# Reshaping a minibinder against a bHLH protein

The target is a basic helix-loop-helix (bHLH) domain-containing protein from a bilaterian animal, possibly just one domain of it.

Target sequence: GFNLPGSNVKEKQSEQRMKVKSKNAAKTRRERENKEFYELAKLLPLPAAITSQLDKASIIRLTSSYLRMRAFFTDV

Starting minibinder, 78 residues: MSEEAKILKEEIAEVEAQIMALAEELGKLIKQKEEEEKKGNAEEAEEISDEIIELPRALRRKIKILEELRKKLAEAEQ

Structure prediction before any mutation:
């Protein structure tokens, strides 16, 4: 049961605030994550139509491969 | 080879290694986040998201440094 009406009301209000903040925080993190990978993909010599379809793992692998390839050609 | 070019090549190799290490860590975190999402562990997945946001920023900064070093090397070798 409930021990204190005022305590219970504060707990419910706190839970609702935390749930709204958690949902907004998760959305913000996802947007930030997507933006960071978008910015990383812009370094690739590929059209945006292609990079927009890449998953994050592919963006990382292509970035690493591109940088190795550029180093190799610079030495030539 | 000039002494400047030798130093630049060593710095470039170090930054390339740092980039590859960061890329490897980021790949592991993406995989871990996917695993936690499959388990239904939303809070763990969100904690990993904070690390995932930070590492691409670090990668971009190191790639910028790498590009500047490569430019200096090209100038030193002309």

The site is helical. The target presents a charged stretch (R29, R32, E33, E36) beside a largely hydrophobic surface (F37, L40, L43, I60, L67), and the binder lays two helices across both.

Every structure and outcome here reflects a computed view of the interface, not a laboratory measurement. Each mutant is built on, and compared with, the best sequence so far, the working design.

## R70K

The binder bearing R70K is predicted to stick about as well as the starting design. Binder R70, on helix 2, hydrogen-bonds to the backbone of target L67 and rests against A71. Lysine loses both contacts and still holds a positive charge near the target's own R70, so those contacts seem dispensable. Arginine stays.

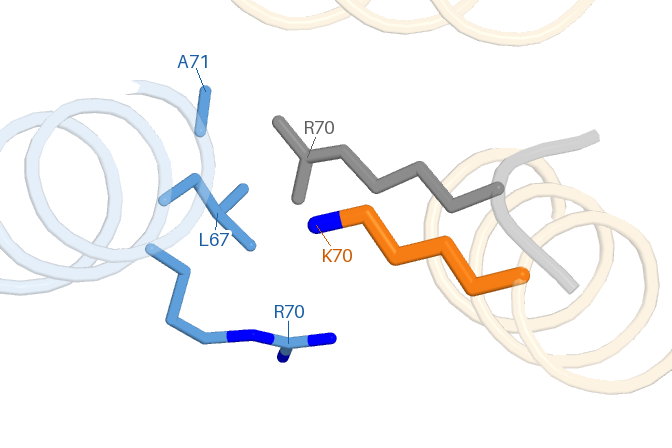
R70K, with the old side chain gray, the new one orange, and target L67, R70 and A71 blue. These views use one predicted model apiece and draw its polar contacts as dashes; the discussion ignores those that don't recur across predictions.

## E46D

Judged against the working design, E46D makes no clear change to predicted binding. On helix 2, either acid contacts target A26 and forms a salt bridge with R29, so the shorter reach apparently suffices. Glutamate is retained.

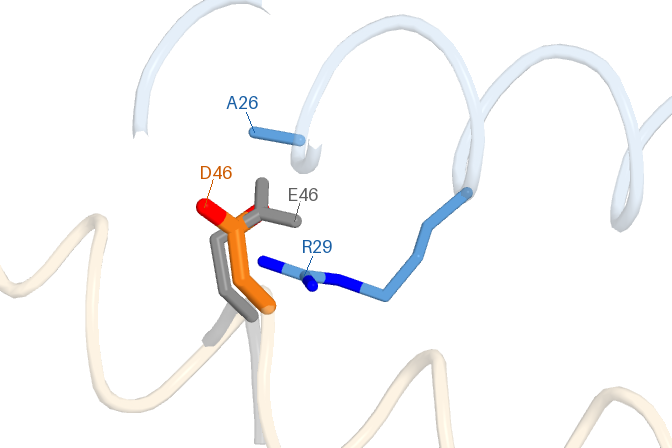
E46D beside target A26 and R29.

## P56H

The short version for P56H: likely much worse binding. The helix 2 proline sits against target E36 and F37, and the mutant cannot be placed reliably. A larger, polar ring may not fit where the helices approach so closely.

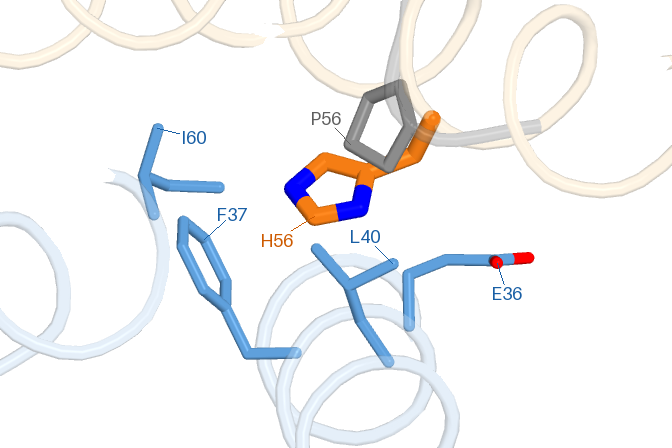
P56H with target E36, F37, L40 and I60.

## A23K

With A23K, the target is expected to be held more weakly. A23, on helix 1, only grazes target I60 and S64. The lysine mutant has no dependable pose, though burying a charge beside I60 would plausibly be costly.

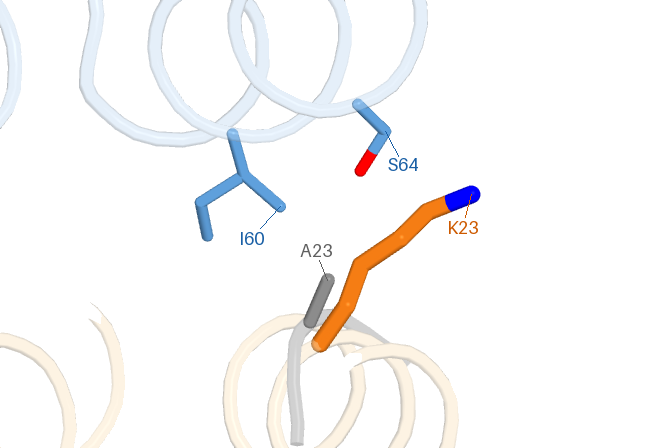
A23K near target I60 and S64.

## A23L

Predicted binding after A23L is greatly improved. Leucine reaches target I60, T63 and S64, apparently filling space that alanine leaves empty, although binder M20 loses its contact with S64. A23L enters the working design.

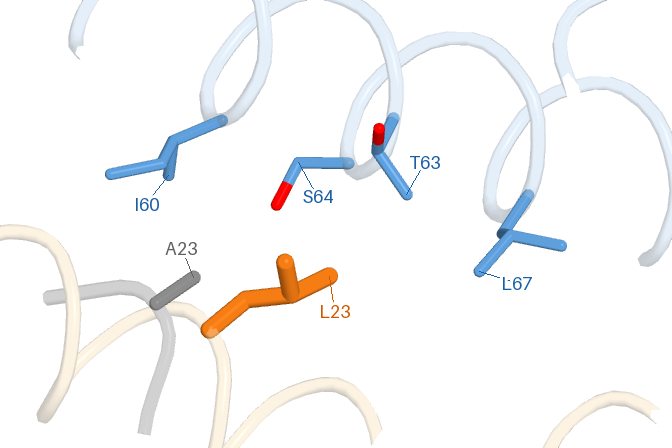
A23L with target I60, T63, S64 and L67.

## L23S

L23S is likely a major setback. Serine hydrogen-bonds to target S64, and binder R70 picks up a contact with target A71, but the leucine's packing is gone. Taken together, the variants at position 23 suggest that nonpolar bulk matters more here than a polar partner for S64.

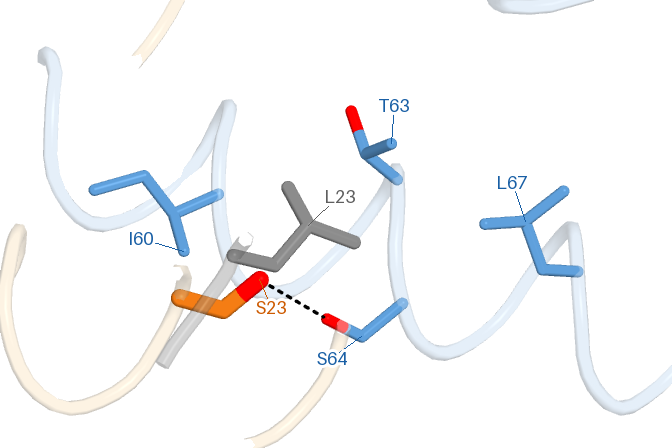
L23S with target I60, T63, S64 and L67.

## L26Q

The L26Q mutant is predicted to stick far worse than the working design. L26, on helix 1, lies against target F37 and I60, and so does glutamine. With the partners unchanged, the likely cost is chemical: an amide sheds water to face side chains that offer no good hydrogen bonds.

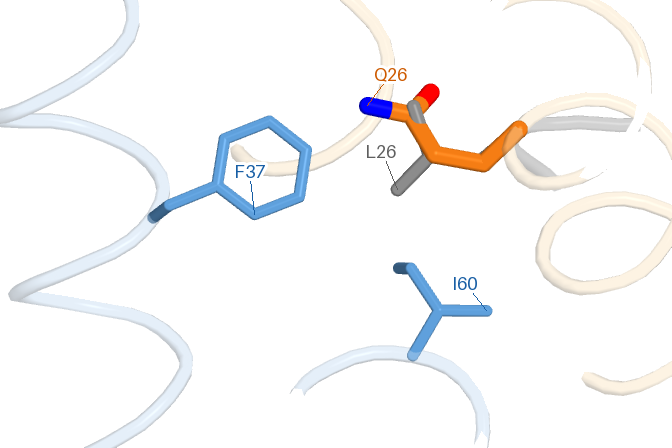
L26Q against target F37 and I60.

## L26R

Relative to the working design, L26R sharply diminishes modelled binding. No trustworthy arrangement emerges. Arginine presumably suits the greasy surface of target F37 and I60 poorly, being both long and charged.

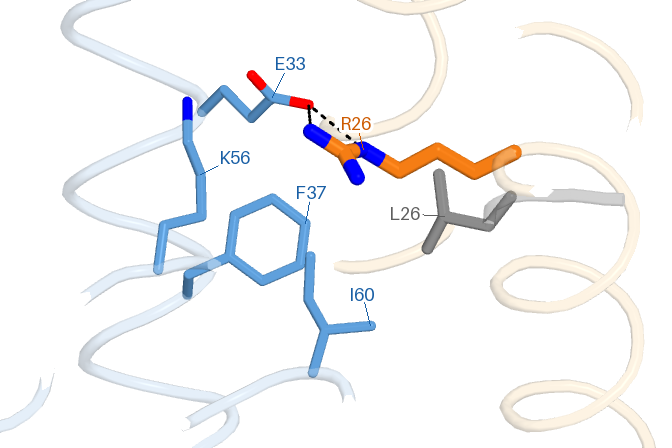
L26R with target E33, F37, K56 and I60.

## L26F

For L26F, the forecast is much worse binding. Phenylalanine keeps the position hydrophobic, yet this mutant also lacks a reliable pose. Since all three replacements fare badly, the spot beside target F37 and I60 appears to select for shape as well as hydrophobicity. Leucine stays.

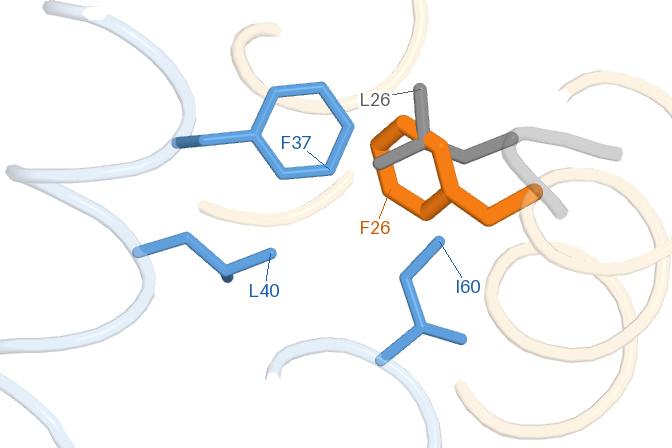
L26F with target F37, L40 and I60.

## I53M

Should I53M be adopted, a weaker hold on the target is expected. I53, on helix 2, nestles against target R29, R32 and E33, probably using the aliphatic stems of those charged side chains. Methionine keeps only R32, although that loss need not be the cause.

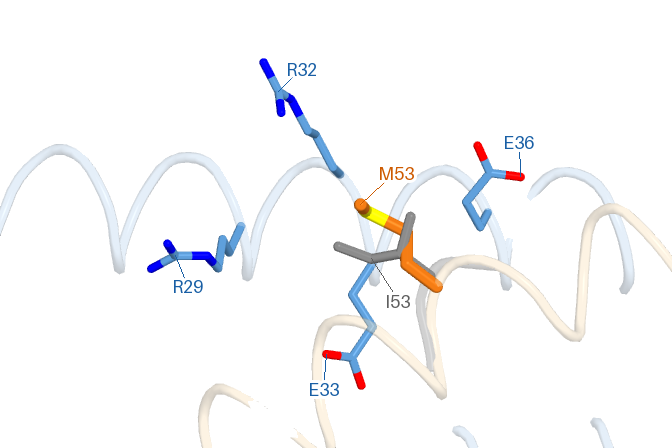
I53M among target R29, R32, E33 and E36.

## M20T

Computed binding after M20T is reduced. In the working design, this helix 1 methionine reaches target L67 and R68, whereas threonine makes no lasting contact. The short, branched side chain probably cannot span the gap, and it is also less comfortable in a helix.

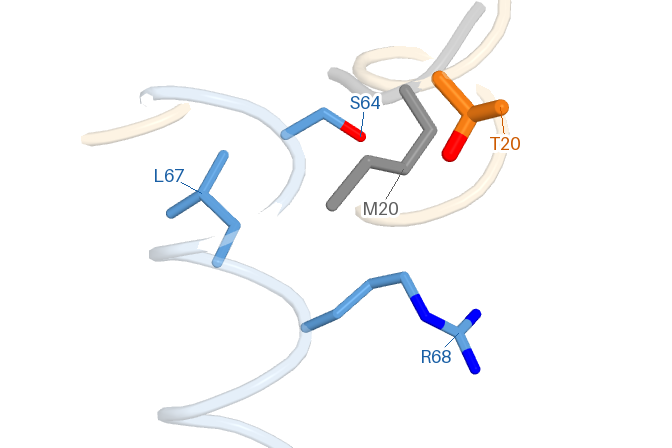
M20T near target S64, L67 and R68.

## I53Q

I53Q is likely a wash. Glutamine gives up the isoleucine's packing and merely brushes target R32. Elsewhere, binder I30 gains contact with target I60, and binder K33 comes near the like-charged target K56. Because glutamine loses packing without methionine's penalty, the contacts at position 53 do not explain the two results. Isoleucine is kept.

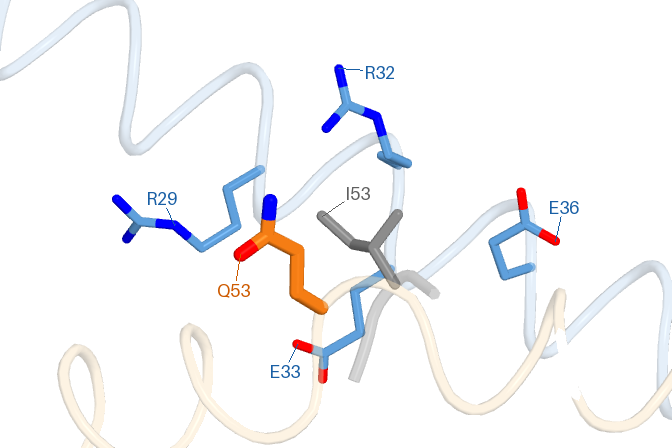
I53Q among target R29, R32, E33 and E36.

## L59A

The binder bearing L59A is predicted to stick better than the working design. L59, on helix 2, contacts target L40, while alanine has no steady partner. On helix 1, I19 gains target L67 and M20 regains S64. Meanwhile binder L23 loses target I60, and binder R60 loses a hydrogen bond to the backbone of target E36.

Removing bulk may let the helices settle differently, but this mixed exchange does not clearly account for the gain. L59A joins A23L in the working design.

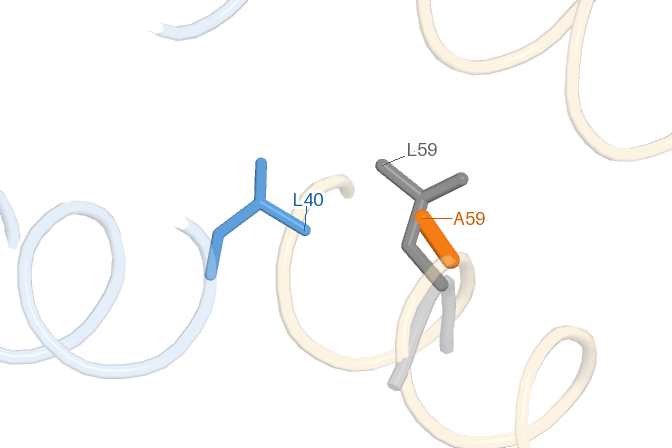
L59A beside target L40.

## L66F

Judged against the new working design, L66F leaves predicted binding about the same. Leucine, on helix 2, skims target L67, while phenylalanine lies against target L67, R70 and A71. The broader contact brings no evident benefit, and the substitution is not carried forward.

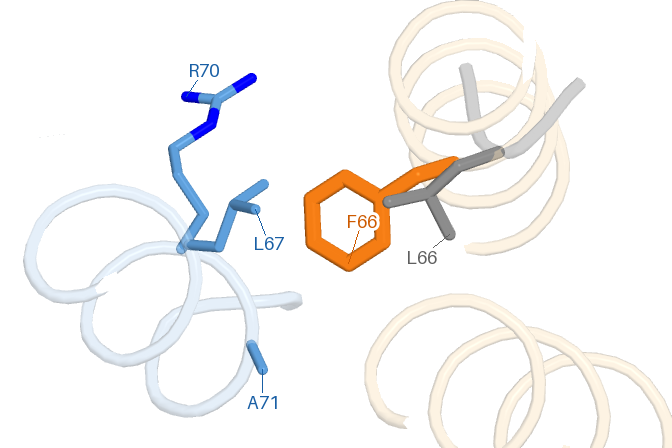
L66F with target L67, R70 and A71.

## G27S

The short version for G27S: likely no change. Glycine, on helix 1, scarcely meets target I60, and serine makes firmer contact. There seems to be room for a small side chain but little reward, so glycine remains.

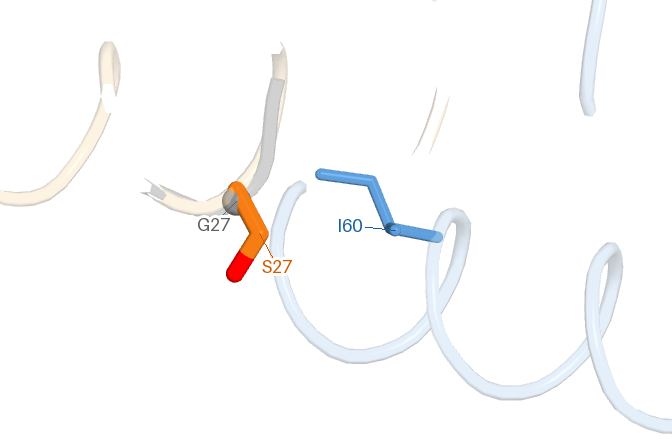
G27S beside target I60.

## K33E

With K33E, the target is expected to be held about as tightly. Binder K33, on helix 1, forms a salt bridge with target E33. The new glutamate sits near that same acid but pairs with target R29.

The surrounding network rearranges. Binder E37 also pairs with target R29, while binder E46 and S49 gain a salt bridge and a hydrogen bond, respectively, to target R32. Binder D50 lets go of target R29, and E46 leaves target A26. These exchanges may roughly cancel, and lysine is retained.

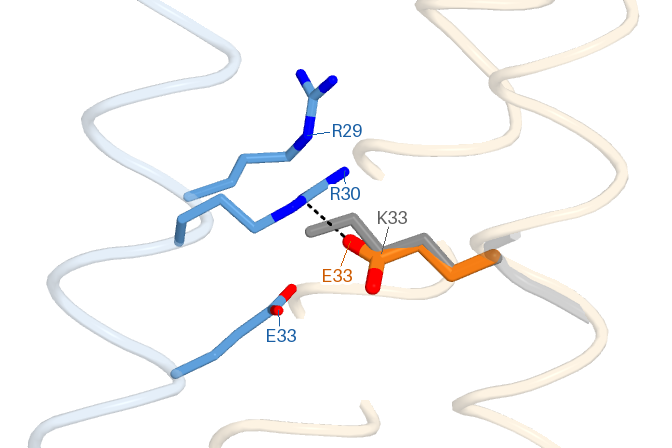
K33E with target R29, R30 and E33, the old binder superimposed on the new pose.

## L73V

Predicted binding after L73V is essentially unchanged. L73, late in helix 2, only just reaches target T74, and the shorter valine has no persistent contact. This edge of the interface appears to contribute little, and leucine stays.

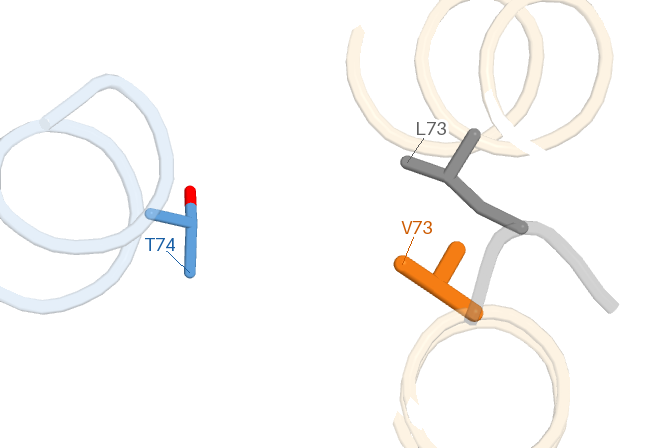
L73V near target T74.

## The resulting design: A23L+L59A

The best design overall is A23L+L59A. It is predicted to bind far better than the starting design, and its interface is modelled with confidence.

Final sequence: MSEEAKILKEEIAEVEAQIMALLEELGKLIKQKEEEEKKGNAEEAEEISDEIIELPRAARRKIKILEELRKKLAEAEQ

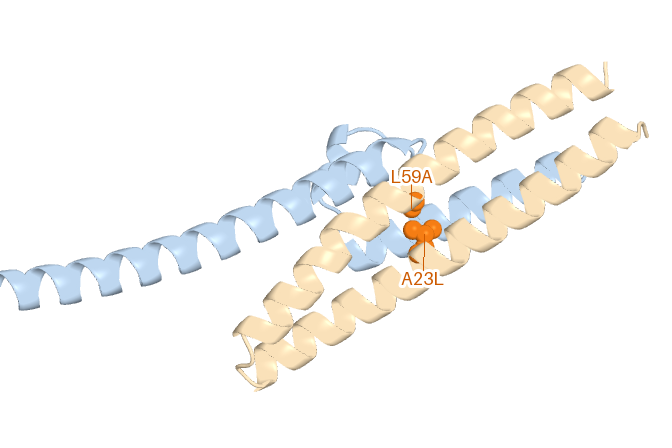
The whole final complex, with the target pale blue, the binder pale orange and the A23L+L59A side chains as orange spheres.

## What this target wants

The predictions favor well-fitted nonpolar side chains along binder helix 1: I19 against target L67, a long M20 reaching S64, L67 and R68, L23 against T63 and S64, L26 against F37 and I60, and I30 against F37 and K56. Leucine is the best residue tried at both 23 and 26. On helix 2, they favor compact P56 against target E36 and F37, and alanine over leucine at 59, while binder I63 covers target L43 and L67.

Around this core, binder E46 and D50 pair with target R29, binder K33 with target E33, and binder R57 and R60 with target E36. This network looks adaptable where it is probed, at 33 and 46.

The models argue against lysine or serine at 23, polar, charged or aromatic replacements at 26, histidine at 56, threonine at 20 and methionine at 53. Extra contact alone, as at 27 and 66, brings no predicted gain, so the fit and chemistry of a side chain appear to matter more than how much of the target it touches.